The target is a CP12 domain-containing protein from unclassified Synechococcales.

Target sequence, possibly a single domain of the protein: MSEYLYDPEQEPEEWQEPIYAETPSQARRDCARRAADYTEQNQAPVELVKTSKASNQSQKRYLCHFRGFKP

Starting nanobody binder, numbered sequentially along the chain: QVQLVESGGGLVQAGGSLRLSCAASGSTSSISFMGWYRQAPGKQRDFLAVISRDGLAVYADSVKGRFTISRDNAKNTAYLQMNSLKVEDTAVYYCAAIVFGDRVTYYWGQGTQVTVSS

In silico complex, binder last:
């Protein structure tokens, strides 16, 4: 990462990505891992804000909600 | 609004180990990442490691396998375990807290000197 991770004058973005997981706890862990991978690959911070079900009826589909600098 | 205090620096022989601590106070619930950087005389401040609220760490290639960042959210404290230290690791080590808002804000500690002798 750079000395500031990113240019502090730019606004972070928010976005969502789908993920399959057996449980909400696994979804959280897998989403957090993806955020760390993005942070490493882009040399810019990406945080996991939350994980939610993809719909009220989904059993194994979740959304990772990220904030930061989209890859 | 976030204050950071580093401790644990000092003099150590090459091959040795040192553990740095960084205690955060103030608006600590807003901290997204805690991290460590270092600056050697005449050089730019270099990124070393960051750790998220969820405990996921990212490291600079130069310290992977030798340094480990950890975080105690209950104490609002980050740690940097430094092993297999080299003379090239000599620097002032700075703790950082990264807060997301309308923009990304960095808070810095005062720095702690680490000196590695051969």
């Amino acid at each position: 990462m750079s000395e500031y991770l990113y240019d502090p004058e730019q606004e972070p973005e928010e976005w969502q990505e789908p993920i399959y997981a057996e449980t909400p706890s696994q979804a959280r862990r897998d989403c957090a891992r993806r955020a760390a991978d993005y942070t490493e690959q882009n040399q810019a911070p990406v945080e996991l804000v939350k994980t939610s079900k993809a719909s009220n009826q989904s059993q194994k589909r979740y959304l990772c909600h990220f904030r930061g600098f989209k890859p | 609004q976030v204050q950071l205090v580093e401790s644990g620096g000092g003099l150590v022989q090459a091959g040795g180990s040192l553990r740095l601590s960084c205690a955060a106070s103030g608006s600590t619930s807003s901290i997204s990442f805690m991290g460590w950087y270092r600056q050697a005389p005449g050089k730019q401040r270099d990124f070393l490691a960051v750790i998220s609220r969820d405990g996921l760490a990212v490291y600079a290639d130069s310290v992977k396998g030798r340094f480990t960042i950890s975080r105690d959210n209950a104490k609002n404290t980050a740690y940097l375990q430094m092993n297999s230290l080299k003379v090239e690791d000599t620097a002032v080590y700075y703790c950082a807290a990264i807060v997301f808002g309308d923009r990304v804000t960095y808070y810095w500690g005062q720095g702690t000197q680490v000196t590695v002798s051969s």

All structures and binding effects here are computed rather than measured, and they may be mistaken.

Computationally, the variant carrying F33N in CDR1 binds far less well than the starting design, which serves as the baseline. The binder's Phe33 lies against Pro45, Val46 and Glu47 of the target, where a loop runs into a strand. With the smaller, polar Asn, the complex cannot be modelled reliably, which suggests that this patch needs a broad side chain to cover it.

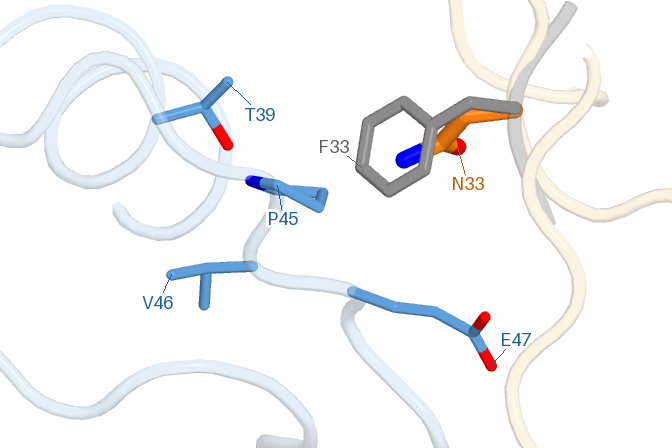
F33N beside target Thr39, Pro45, Val46 and Glu47, with the old side chain gray, the new one orange and target residues blue. Here and below, any dashes link polar atoms that lie close in one sampled model; a bond that most other predictions lack is treated as absent in the text.

The swap Y106I is made in CDR3, and the predicted result is a decline in binding. The binder's Tyr106 rests on Tyr4 and Leu5 near the target's N-terminus and hydrogen-bonds to the Leu5 backbone. Ile touches target Tyr6 instead and has no polar side-chain group, so the lost hydrogen bond and ring contacts probably account for the decline.

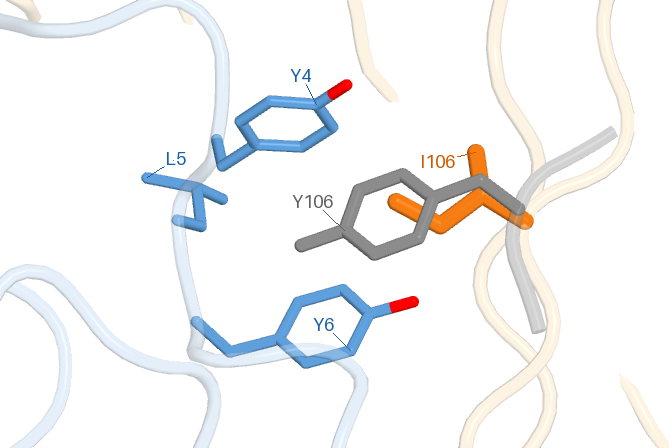
Y106I with target Tyr4, Leu5 and Tyr6.

Setting D54N in CDR2 against the baseline gives the baseline a large advantage in predicted binding. The binder's Asp54 forms a salt bridge with Arg28 and touches Ala32, both on a target helix. Asn has nearly the same shape but no charge, and no dependable bound arrangement emerges for it. The negative charge therefore appears to matter.

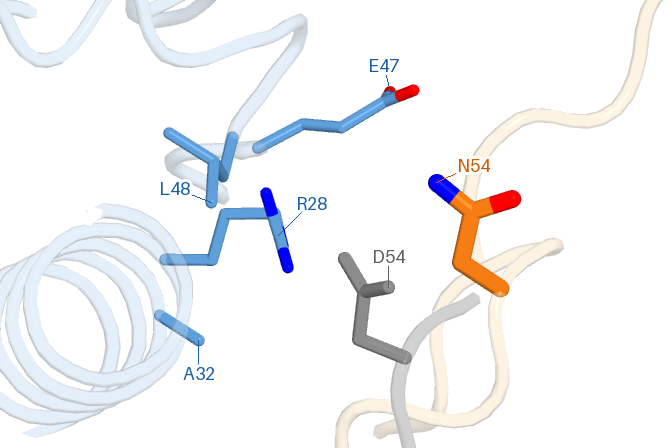
D54N with target Arg28, Ala32, Glu47 and Leu48.

L56F, also in CDR2, is predicted to be highly favorable for binding. The binder's Leu56 sits against Ala32, Arg33 and Ala36 of the target helix, and Phe contacts the same residues. Alanines leave a shallow, nonpolar surface on a helix, and a flat ring plausibly covers it more fully than a branched chain does. This variant becomes the baseline.

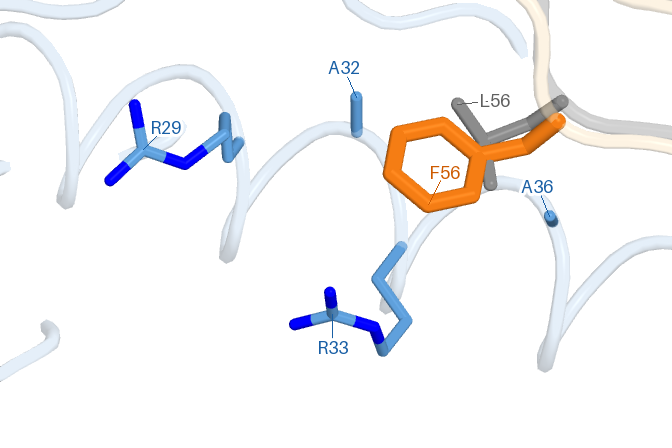
L56F with target Arg29, Ala32, Arg33 and Ala36.

Modelled in complex with the target, the CDR3 variant I98W appears to be a much weaker binder. The binder's Ile98 only grazes target Leu5, whereas Trp presses against target Pro45, and the nanobody settles into a different position. Its framework residues Tyr37 and Phe47 pick up target Gln43, but its Ser32 loses a hydrogen bond to target Glu47 and its Phe33 leaves target Val46. The bulky ring seems to pry CDR1 from the strand.

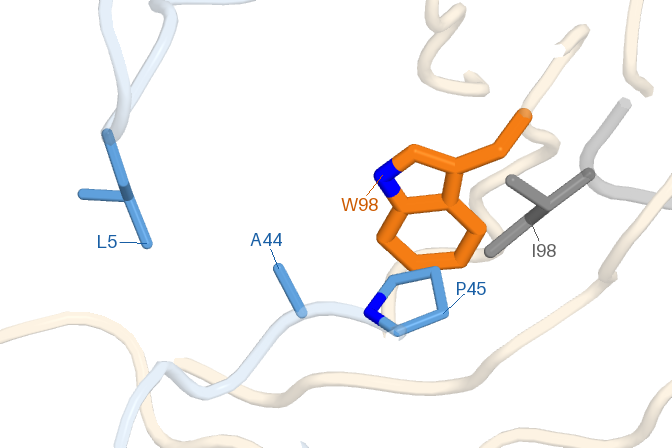
I98W with target Leu5, Ala44 and Pro45.

If the binder undergoes V104F in CDR3, its complex with the target is expected to form much less readily. The binder's Val104 touches Pro12 and Phe69 in the target's loops. Phe keeps these, reaches target Tyr6, Pro45 and Gly68, and makes a backbone hydrogen bond to Tyr6. The contacts do not explain the loss, and they show that touching more of the target is no guarantee of a better design.

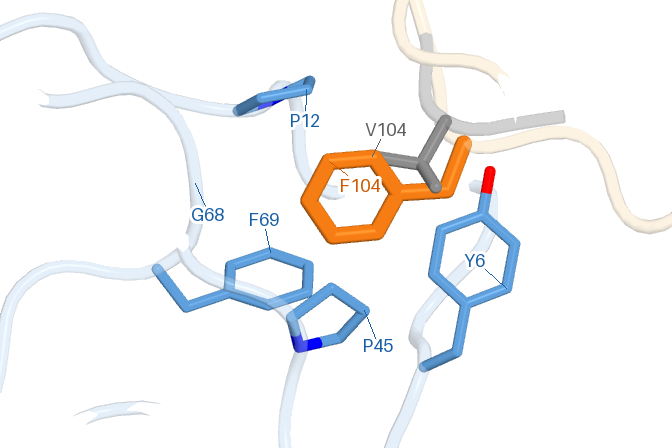
V104F with target Tyr6, Pro12, Pro45, Gly68 and Phe69.

In the computed comparison, the variant carrying D102G in CDR3 binds about as well as the baseline. The binder's Asp102 merely brushes target Glu11 and Pro12, and Gly does the same. The side chain seems to contribute little at this edge of the interface, and the baseline keeps Asp.

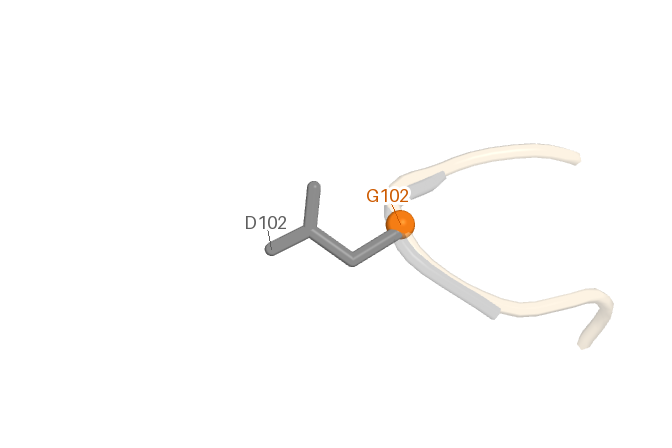
D102G, with no target residue close enough to be drawn.

The next swap is F56T in CDR2, and predicted binding falls sharply. The binder's Phe56 covers target Ala32, Arg33 and Ala36, while the Thr variant yields no trustworthy model of the complex. Thr is short and partly polar, and probably leaves bare the helix surface that either Leu or Phe can cover.

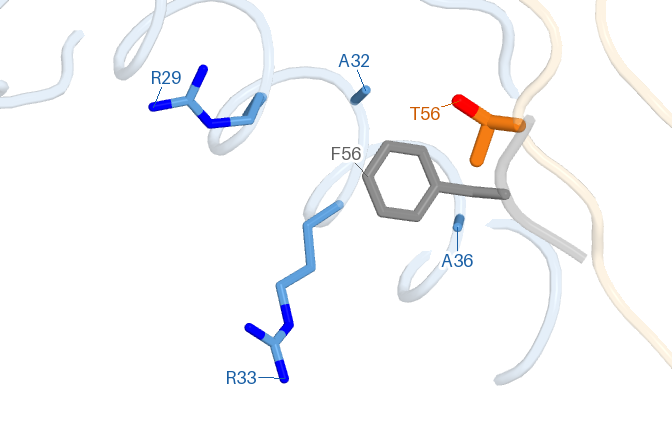
F56T with target Arg29, Ala32, Arg33 and Ala36.

Between D54E in CDR2 and the baseline, predicted binding is roughly a tie. Like Asp, Glu forms the salt bridge with target Arg28 and touches target Ala32. Read alongside D54N, this suggests that charge matters more here than exact length, perhaps because a flexible arginine can meet either acid. Asp stays in the baseline.

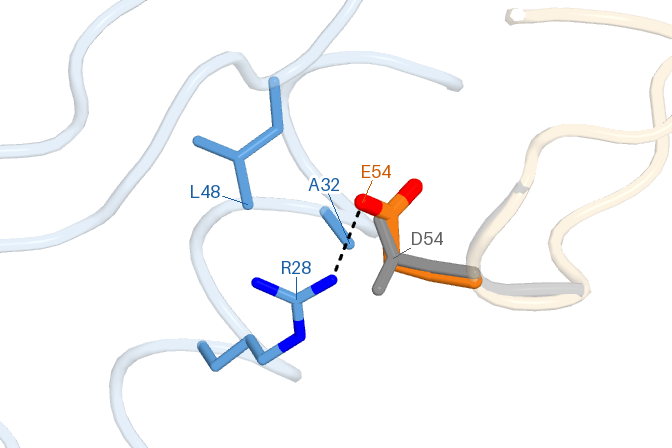
D54E with target Arg28, Ala32 and Leu48.

D102I in CDR3 is predicted to be neutral for binding. Where the binder's Asp102 skims target Glu11 and Pro12, Ile has only a faint contact with Pro12. An acid, a glycine and a hydrophobic residue all fare alike, as befits a peripheral position, and the swap is not carried forward.

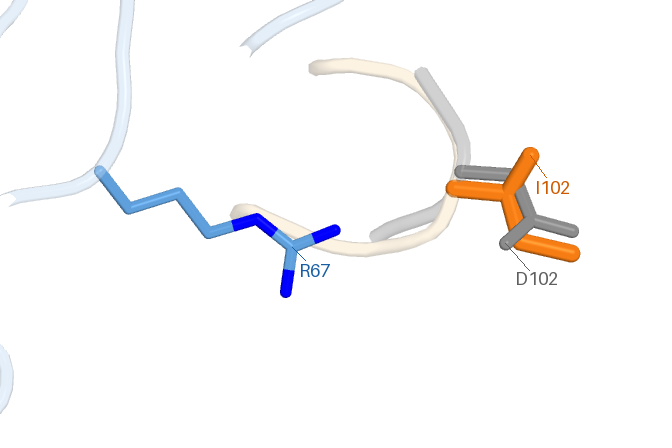
D102I with target Arg67.

The CDR3 variant I98D, when modelled with the target, looks like a far weaker binder. Although the binder's Ile98 makes only marginal contact with target Leu5, Asp leaves the complex without a well-defined arrangement. So light a contact hardly explains the result. One possibility is that a charge is costly in these nonpolar surroundings, and another is that Ile helps hold CDR3 in shape.

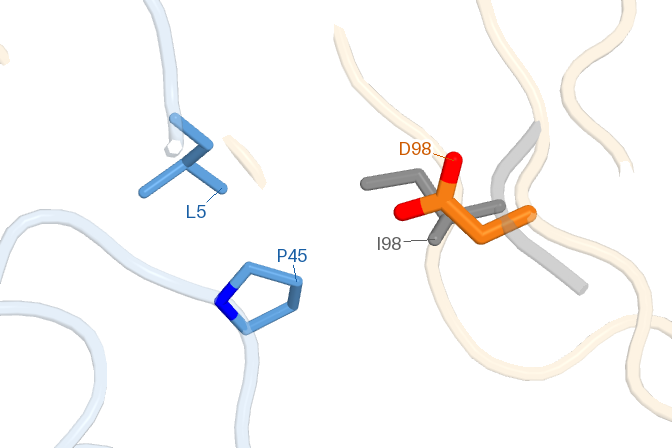
The I98D variant laid onto the baseline's pose, with target Leu5 and Pro45.

With F100A in CDR3, the complex is predicted to form far less readily. The binder's Phe100 nestles among target Pro12, Pro45, Glu47, Arg67 and Gly68, bringing the ring against parts of the chain that are far apart in sequence. Ala retains only a methyl group, and no convincing complex results. The ring most likely serves as an anchor.

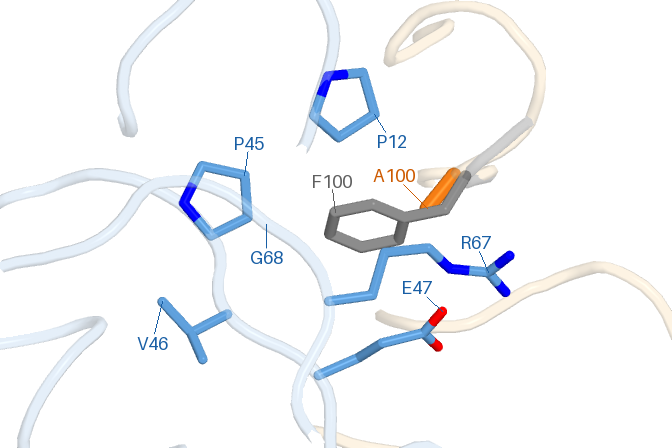
The F100A variant laid onto the baseline's pose, with target Pro12, Pro45, Val46, Glu47, Arg67 and Gly68.

By computation, the variant carrying D54Q in CDR2 binds less well than the baseline. Gln preserves the contact that Asp makes with target Ala32 but loses the salt bridge to target Arg28. Both acids thus outperform both amides, which strengthens the case for a negative charge. The contacts do not reveal why Gln costs less than Asn did.

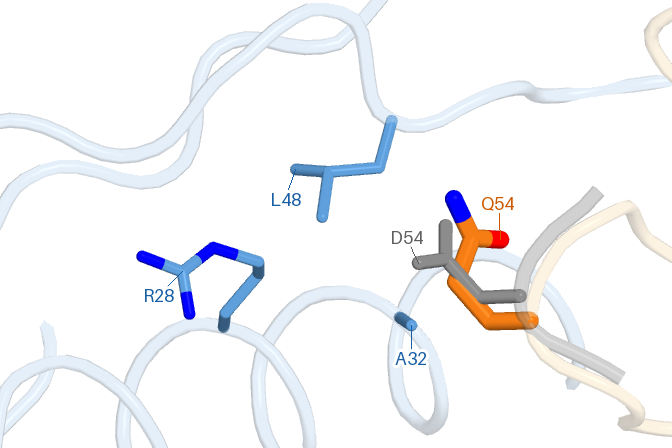
D54Q with target Arg28, Ala32 and Leu48.

The binder receives F56W in CDR2, and the modelled outcome is a steep decline in binding. Phe contacts target Ala32, Arg33 and Ala36, but Trp lies farther along the helix, on Ala35, Ala36 and Thr39. The binder's Asp54 also loses touch with target Ala32, and its Ser32 no longer nestles against target Glu47. The double ring appears too large for the spot that Phe occupies.

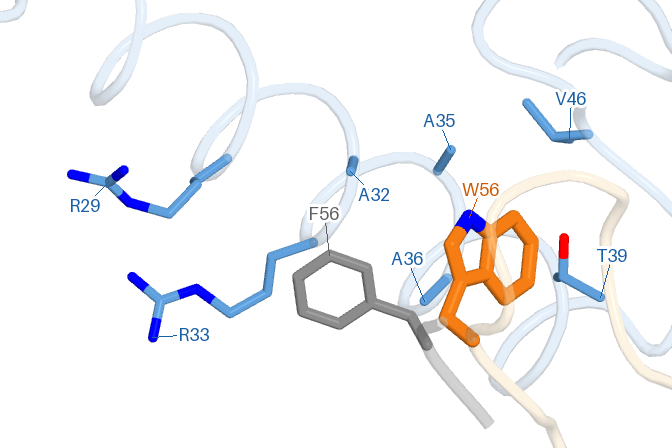
F56W with target Arg29, Ala32, Arg33, Ala35, Ala36 and Thr39.

Comparing F33Y in CDR1 with the baseline, the advantage in predicted binding goes to the variant. Phe lies against target Pro45, Val46 and Glu47. Tyr keeps the Val46 contact, gives up the others, and touches target Thr39, forming hydrogen bonds with both Thr39 and the Val46 backbone. The likely benefit is that a hydroxyl on a long ring can link the target's helix and strand, whereas Asn offered polarity without that reach or surface.

Elsewhere, the binder's Phe56 gains target Arg29, its Phe100 gains target Val46, and its Arg103 hydrogen-bonds to the backbone of target Pro8. This variant, with both Tyr33 and Phe56, becomes the baseline.

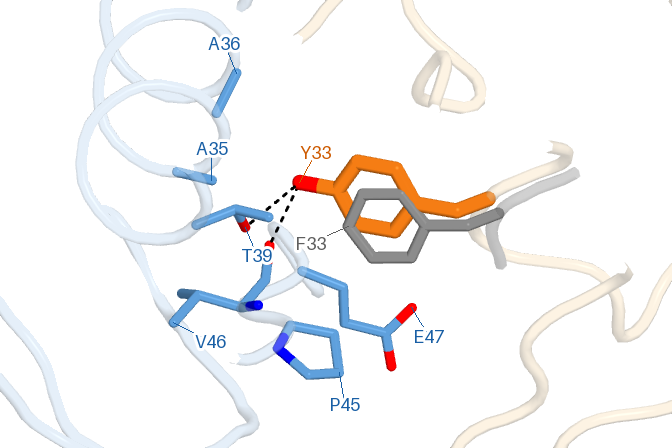
F33Y with target Ala36, Thr39, Pro45, Val46 and Glu47.

F56L, which restores the original CDR2 residue, is predicted to be unfavorable for binding. The binder's Phe56 now spans target Arg29, Ala32 and Arg33, whereas Leu returns to Ala32, Arg33 and Ala36. The binder's Tyr33 lies less closely against target Thr39 and picks up target Glu47, and its Tyr106 gains target Tyr4. Phe is therefore preferred with either aromatic residue at position 33, consistent with a better fit to the helix.

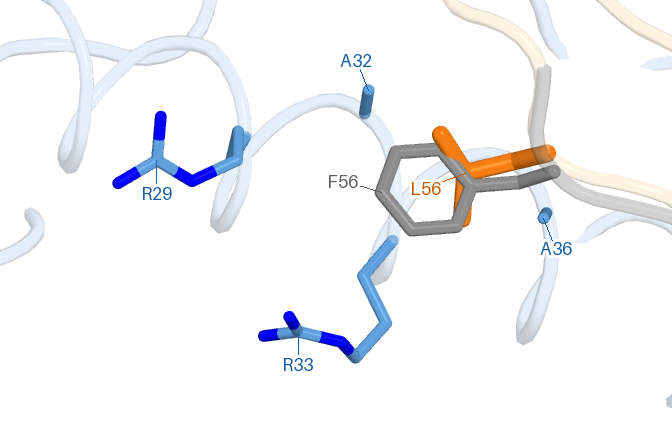
F56L with target Arg29, Ala32, Arg33 and Ala36.

Modelled on the baseline that carries Tyr33, the CDR3 variant I98W appears to bind much more weakly. Here the binder's Ile98 touches target Pro45. Trp adds target Leu5 and Ala44 and a hydrogen bond to target Tyr6, but once more the nanobody is displaced. Its Tyr33 gains target Pro45 and Glu47 and its Tyr37 gains target Leu5, while the hydrogen bonds from binder Ser32 to target Glu47 and from binder Tyr33 to target Thr39 disappear. In both backgrounds, Trp seems to win local contacts at the expense of CDR1.

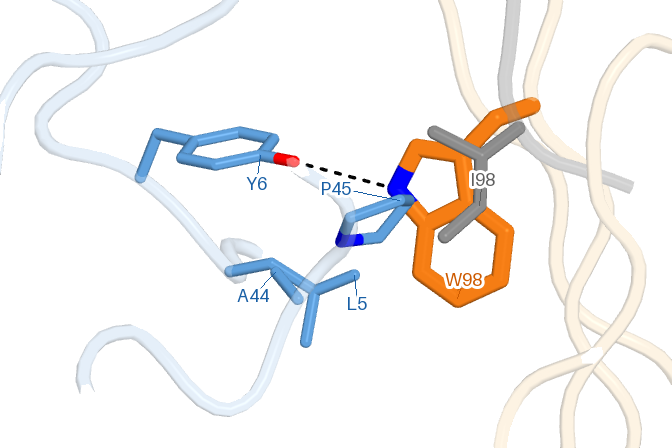
I98W with target Leu5, Tyr6, Ala44 and Pro45.

The best design overall carries L56F and F33Y. It is predicted to bind far better than the starting nanobody, and its interface is modelled with confidence.

Final binder sequence: QVQLVESGGGLVQAGGSLRLSCAASGSTSSISYMGWYRQAPGKQRDFLAVISRDGFAVYADSVKGRFTISRDNAKNTAYLQMNSLKVEDTAVYYCAAIVFGDRVTYYWGQGTQVTVSS

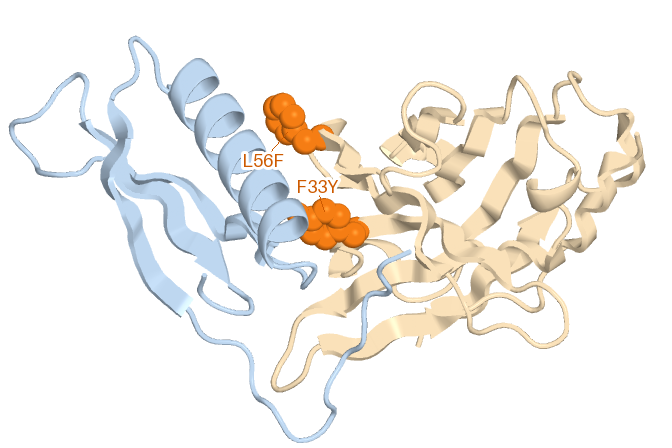
The whole final complex, with the target pale blue, the binder pale orange and the side chains changed by F33Y and L56F as orange spheres.

For this target, the predictions favor a binder with well-fitted aromatic rings and an acid facing Arg28. At binder position 56, Phe best suits the target helix around Arg29, Ala32 and Arg33, with Leu less effective, Thr apparently too small and Trp too large. At position 33, Tyr is preferred, combining a ring against target Val46 with hydrogen bonds to that residue's backbone and to target Thr39. Position 54 takes Asp or Glu, and the ring of binder Phe100 is worth keeping against target Pro45, Val46, Glu47, Arg67 and Gly68.

In the rest of CDR3, the predictions favor compact hydrophobic residues, Ile98 and Val104, and prefer Tyr to Ile at 106, while position 102 tolerates varied chemistry. The final model also pairs binder Ser32 and Arg53 with target Glu47, and binder Lys64 with target Glu40, although no variant tests these positions. The swaps to avoid are those that remove the charge at 54, strip the ring from 33, 56 or 100, put Asp at 98, or add bulk as Trp at 56 or 98 or Phe at 104.